# Nanobody design against chaperone modulatory protein CbpM

Target, CbpM from Betaproteobacteria: MSEHEIKTQFTLEELARLCAVEQEWVVHHVEEGLLIAAAGEPRFTVTTLVRARRIRQIERDYDAVPELAALVADLLEELDARRSHSR

Starting nanobody, numbered sequentially rather than by an antibody scheme: QVQLVESGGGSVQAGGSLRLSCAASGSISGFITLAWFRQAPGKGREGVAVIRLLTGEYDAVKGRFTISQDNAKNTLYLQMNSLKPEDTAMYYCAARGSGGSILHRRGAPGSYYWGQGTQVTVSS

This is the structural model for those sequences.
């Protein structure tokens, strides 16, 4: 049952597991202003999960420092928003 | 927008205690950092105590100081014991939300909301 449920919110532990990172990785990225933690519990949304996986992939694949990986993620999100508007 | 208002400052003899309060106009449960800073005349602003809300870590640079919070009252506290003249400063409470887009920020990660400060004066 729960394995097939579509989750929209995640705890710190769940987010870290789904990104294959330590919880401290997530905490560091939130505290550095690279990820958003919402009010209430659970503190992380699907949007944050998607962004976190992208940042981790860029960090791993390119040896990018966290801020550069997050900047790339921001630029990609901006481009997607502009293309959606244009269409 | 959150407004922070400090109270509880004043003058005290060395060895005394003070409890500072910081009332927030909105919920503080959505922030990731709650902190007290201080600034002595002619010096930079320095951190005194912090609550890291994601981890639940409470920390203070001096063992004589304790930070705490009361979510029901949207209030942050600083308990200061065994005060010394060197603790004389303007004390500020501060709160920080999680960051946003790095593309549009100006410098350091997520800005603090600051209170106006409350003066603490410790005489010998």

Every structure and binding outcome here is a computed prediction, not a measurement.

## 1. G107R

The starting design is the first reference. Its G107, in CDR3, has no steady contact with the target. With G107R applied, binding is predicted to be reduced, and the reference stays. The mutant cannot be placed reliably on the target, and no lost contact explains why.

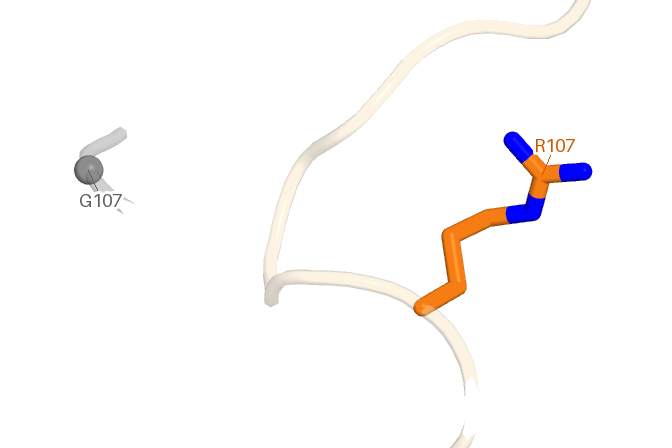
G107R overlaid on the reference pose, with the old side chain gray, the new one orange and no target residue (blue in these close-ups) near enough to draw. Each close-up shows one of several predicted models, with close polar atoms joined by dashes; a bond that most other predictions lack is treated as absent in the text.

## 2. G30Q and G100N

G30 in CDR1 hydrogen-bonds through its backbone to target R43, while G100 in CDR3 grazes target G33. This mutant is predicted to bind more loosely than the reference and is dropped. Its pose is uncertain. Glycine allows backbone shapes that other residues resist, so either loop may be disturbed, but the two effects cannot be separated.

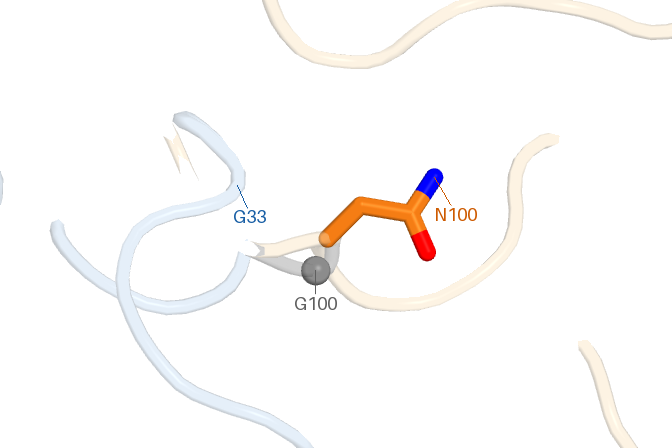
G100N beside target G33.

## 3. G100R

G100, with its light touch on target G33, is now replaced alone. The mutant's affinity is estimated to be close to that of the reference, which is kept. R100 only brushes target G33 and I36, and binder I102 loses contact with target A70. The position seems to have room for a long side chain without rewarding this one.

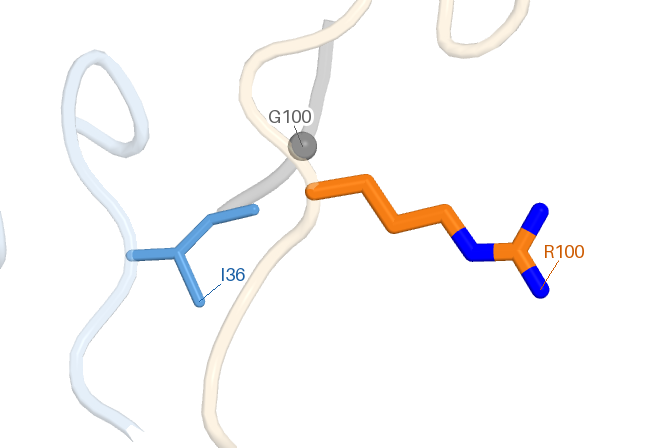
G100R beside target I36.

## 4. R52Y and S101A

R52 in CDR2 lightly touches target E31, and S101 in CDR3 hydrogen-bonds to target D74. With both substitutions applied, binding is expected to be much reduced, so neither is kept. No dependable pose emerges. The pair removes a positive charge and a hydroxyl, each near an acidic target residue, and either loss could matter.

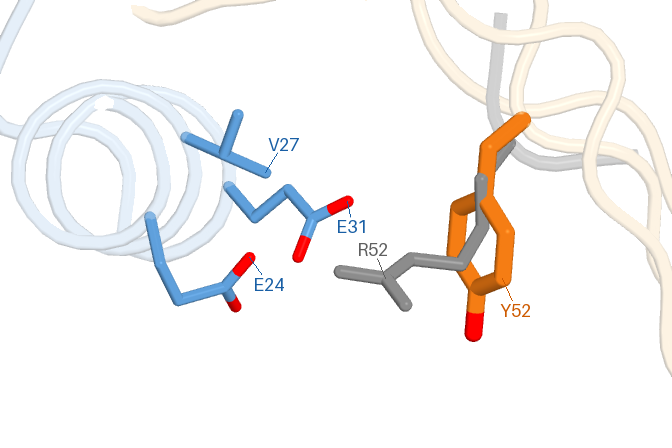
R52Y overlaid on the reference pose, with target E24, V27 and E31.

## 5. G30W and L54P

G30 makes the backbone hydrogen bond to target R43, and L54 in CDR2 rests against V27 and V30 on a target helix. The mutant is modeled as a far looser binder than the reference and is discarded. Its position on the target is unresolved. Tryptophan may crowd CDR1, or proline may bend CDR2 and give up leucine's hydrophobic contact.

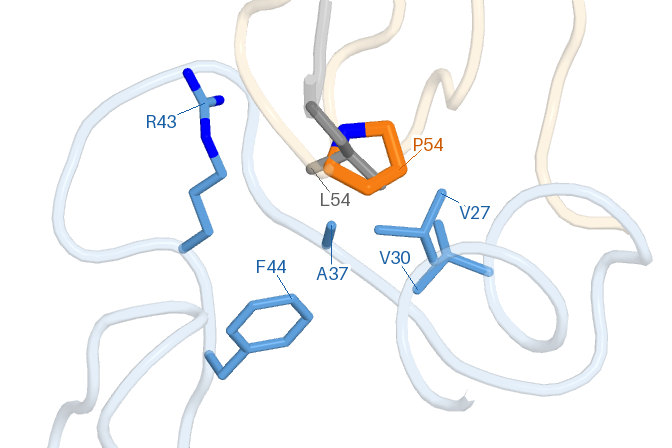
L54P with target V27, V30, A37, R43 and F44.

## 6. L54Y

This mutant changes only L54, the partner of target V27 and V30. Its affinity is estimated to be far lower than that of the reference, which stands. The model finds no convincing arrangement for the complex. The site probably suits leucine's size and shape better than a rigid ring with a polar tip.

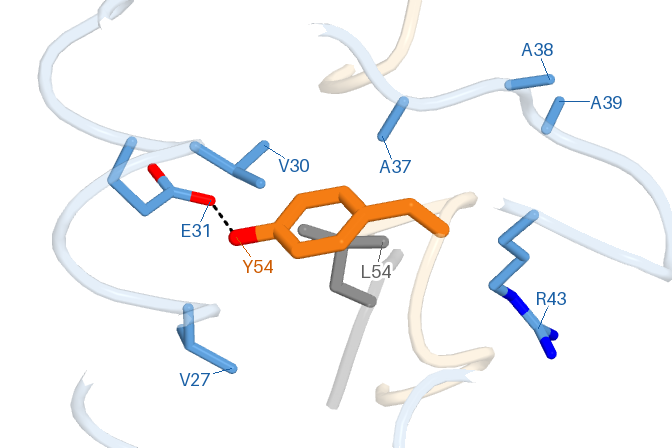
L54Y among target V27, V30, E31, A37 and R43.

## 7. S29D

S29 in CDR1 just reaches target R43. With S29D applied, binding is predicted to be enhanced, and the mutant becomes the reference. D29 makes light contact with A39, G40 and R43 in a target loop. A negative charge near R43 may be favorable, although no salt bridge is modeled.

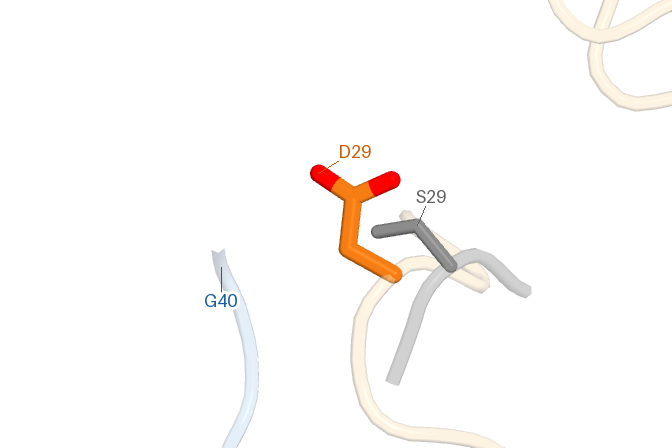
S29D beside target G40.

## 8. T55L

T55 in CDR2 lies against target V27. The mutant is predicted to bind more tightly than the reference and replaces it, so S29D and T55L both carry forward.

L55 keeps the V27 contact, and neighboring binder L54 now also meets target A37 and F44. A larger, nonpolar side chain plausibly seats CDR2 better on this hydrophobic patch. The predicted gain comes despite two apparent costs: binder E57 moves close to the like-charged target E24, and binder G99 loses a backbone hydrogen bond to target L35.

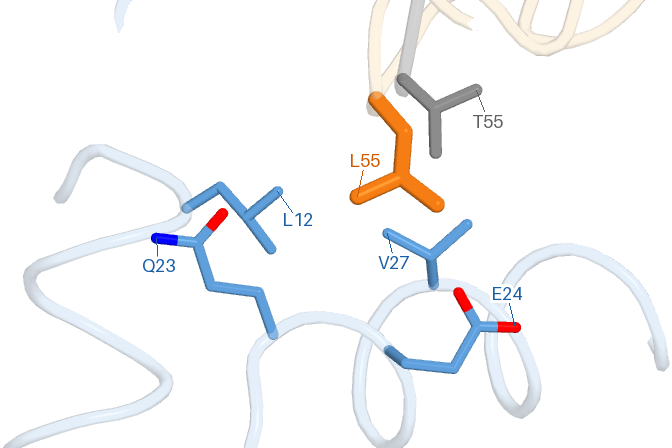
T55L with target L12, Q23, E24 and V27.

## 9. R96H

R96, at the base of CDR3, touches target E31 only lightly. The mutant's affinity is estimated to be far lower than that of the reference, and it is set aside. No reliable pose is found. Histidine is shorter and mostly neutral, so it may forfeit an attraction to E31 or fail to support the loop. A faint contact evidently need not mean a dispensable residue.

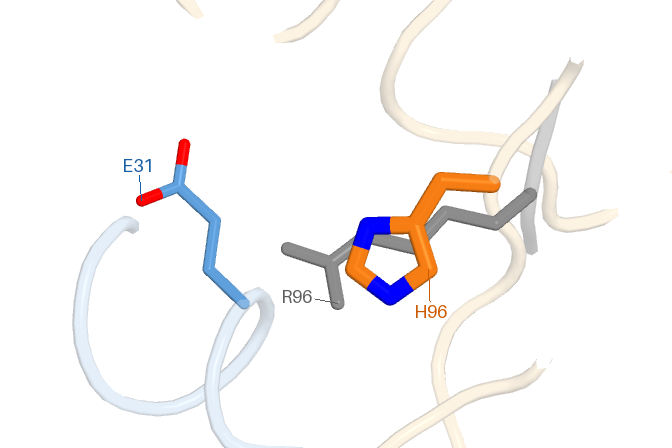
R96H beside target E31.

## 10. D29Y and H104N

D29 skims target A39, G40 and R43, while H104 in CDR3 has no lasting target contact. With both substitutions applied, binding is expected to be reduced, and the reference is unchanged. Y29 grazes only A39, and N104 still has no steady partner. Losing the acid near R43 would fit mutant 7, but H104N may contribute too.

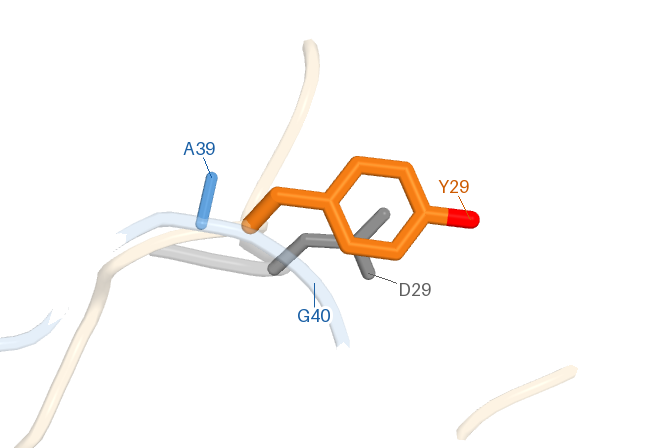
D29Y with target A39 and G40.

## 11. R52L

In the current reference, R52 forms salt bridges with target E24 and E31. The mutant is predicted to bind far more loosely and is not kept. Its pose is unreliable. Leucine cannot pair with these glutamates, which probably leaves them without a countercharge at the interface.

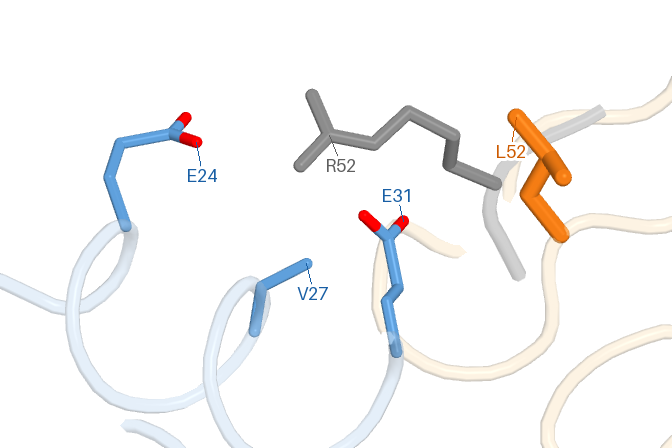
R52L with target E24, V27 and E31.

## 12. S101H

S101 hydrogen-bonds to target D74. The S101H mutant's affinity is estimated to be close to that of the reference, so serine stays. H101 also hydrogen-bonds to D74 and leans against it. Either polar side chain seems able to serve here, with no clear benefit from the added bulk.

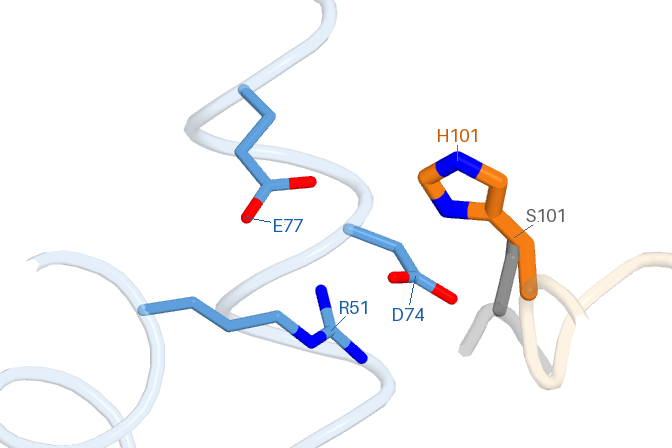
S101H with target R51, D74 and E77.

## 13. S98V

S98 in CDR3 nestles against target I36 and A37 and hydrogen-bonds to the A37 backbone. With S98V applied, binding is predicted to be much reduced, and the reference holds. The mutant cannot be positioned with confidence. Although the neighboring side chains are hydrophobic, valine lacks the hydroxyl that can engage the target backbone, and its branching may crowd the site.

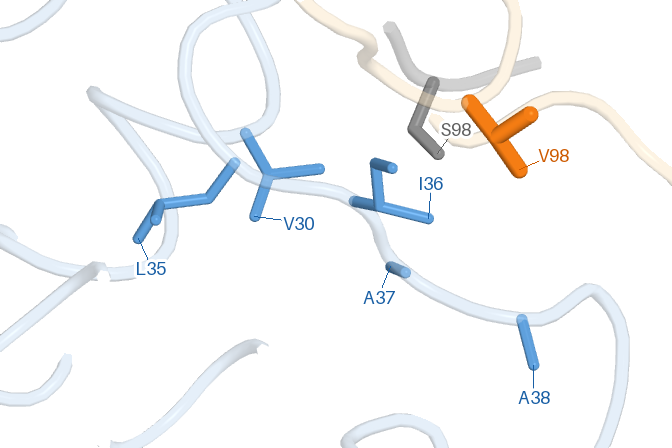
S98V with target V30, L35, I36, A37 and A38.

## 14. R52I

Isoleucine replaces R52, the salt-bridge partner of target E24 and E31. The mutant is expected to be a far looser binder than the reference and is dropped. Again no trustworthy pose appears. The match with leucine suggests that a different aliphatic shape cannot make up for arginine's charge and reach.

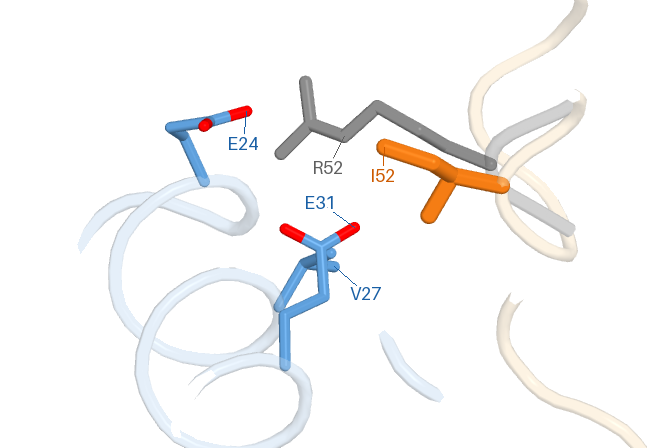
R52I overlaid on the reference pose, with target E24, V27 and E31.

## 15. R52Y

Tyrosine now replaces R52 between target E24 and E31, this time without S101A. Affinity is estimated to be far lower than that of the reference, which is retained. The complex has no well-defined pose. Bulk and a hydroxyl apparently cannot stand in for the positive charge, and R52Y may have been enough to account for mutant 4.

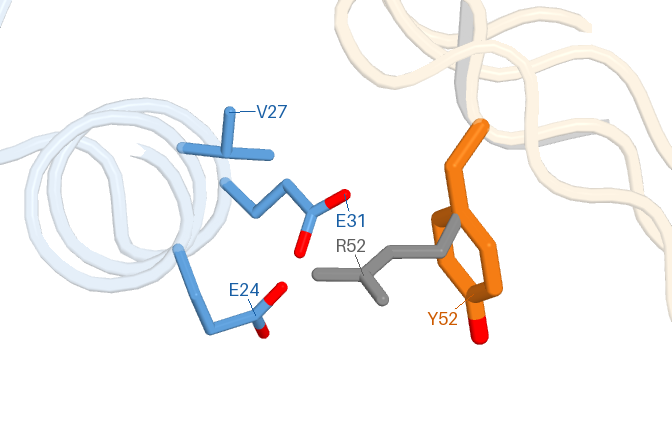
R52Y overlaid on the reference pose, with target E24, V27 and E31.

## 16. G100T and G107R

In CDR3, G100 brushes target G33 and L34, and G107 has no steady target contact. With both substitutions applied, binding is predicted to be enhanced, and the mutant becomes the reference.

T100 lightly touches target I36. R107 lies against target D74 and forms a salt bridge with it, though it also approaches the positive target R51. Binder I102 loses its contacts with target L34, E67 and A70, suggesting that the loop shifts.

The salt bridge is a plausible source of the gain, but neither substitution can take the credit alone. G107R by itself was predicted to weaken the starting design, so any benefit may depend on G100T, on the earlier S29D and T55L, or on their combination.

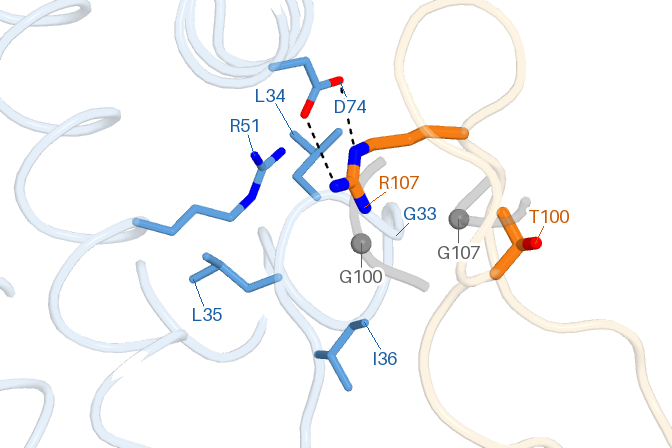
G100T and G107R with target G33, L34, L35, I36, R51 and D74.

## Final design

The best design carries S29D, T55L, G100T and G107R: QVQLVESGGGSVQAGGSLRLSCAASGSIDGFITLAWFRQAPGKGREGVAVIRLLLGEYDAVKGRFTISQDNAKNTLYLQMNSLKPEDTAMYYCAARGSGTSILHRRRAPGSYYWGQGTQVTVSS

It is predicted to bind far better than the starting nanobody, and its interface is modeled with confidence.

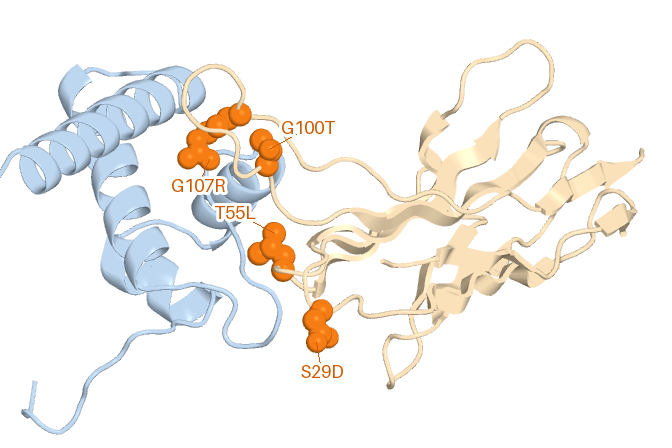
The whole final complex, with the target pale blue, the binder pale orange and the side chains that differ from the start as orange spheres.

## What the target wants from a binder

The predictions favor long, positive side chains facing the target's acidic helix residues. Binder R52 pairs with target E24 and E31, and binder R96 hydrogen-bonds to the E31 backbone. Binder R107 reaches target D74, but is favored only in combination with other substitutions.

They also favor aliphatic residues over the patch around target V27 and V30. Binder I32, L54 and L55 cover it, with L54 extending to target A37, R43 and F44. Nearby, binder P109 rests on target E32.

The target's loops appear to suit small or polar partners: serine at binder 98 for the A37 backbone, the backbone of binder G30 and F31 for R43, and aspartate at binder 29 nearby. Binder positions 100 and 101 look more forgiving, accepting arginine and histidine respectively with little predicted change.

The predictions argue most strongly against uncharged residues at binder 52, histidine at 96, tyrosine at 54 and valine at 98. Replacing binder G30 also looks risky, though it was changed only alongside other positions.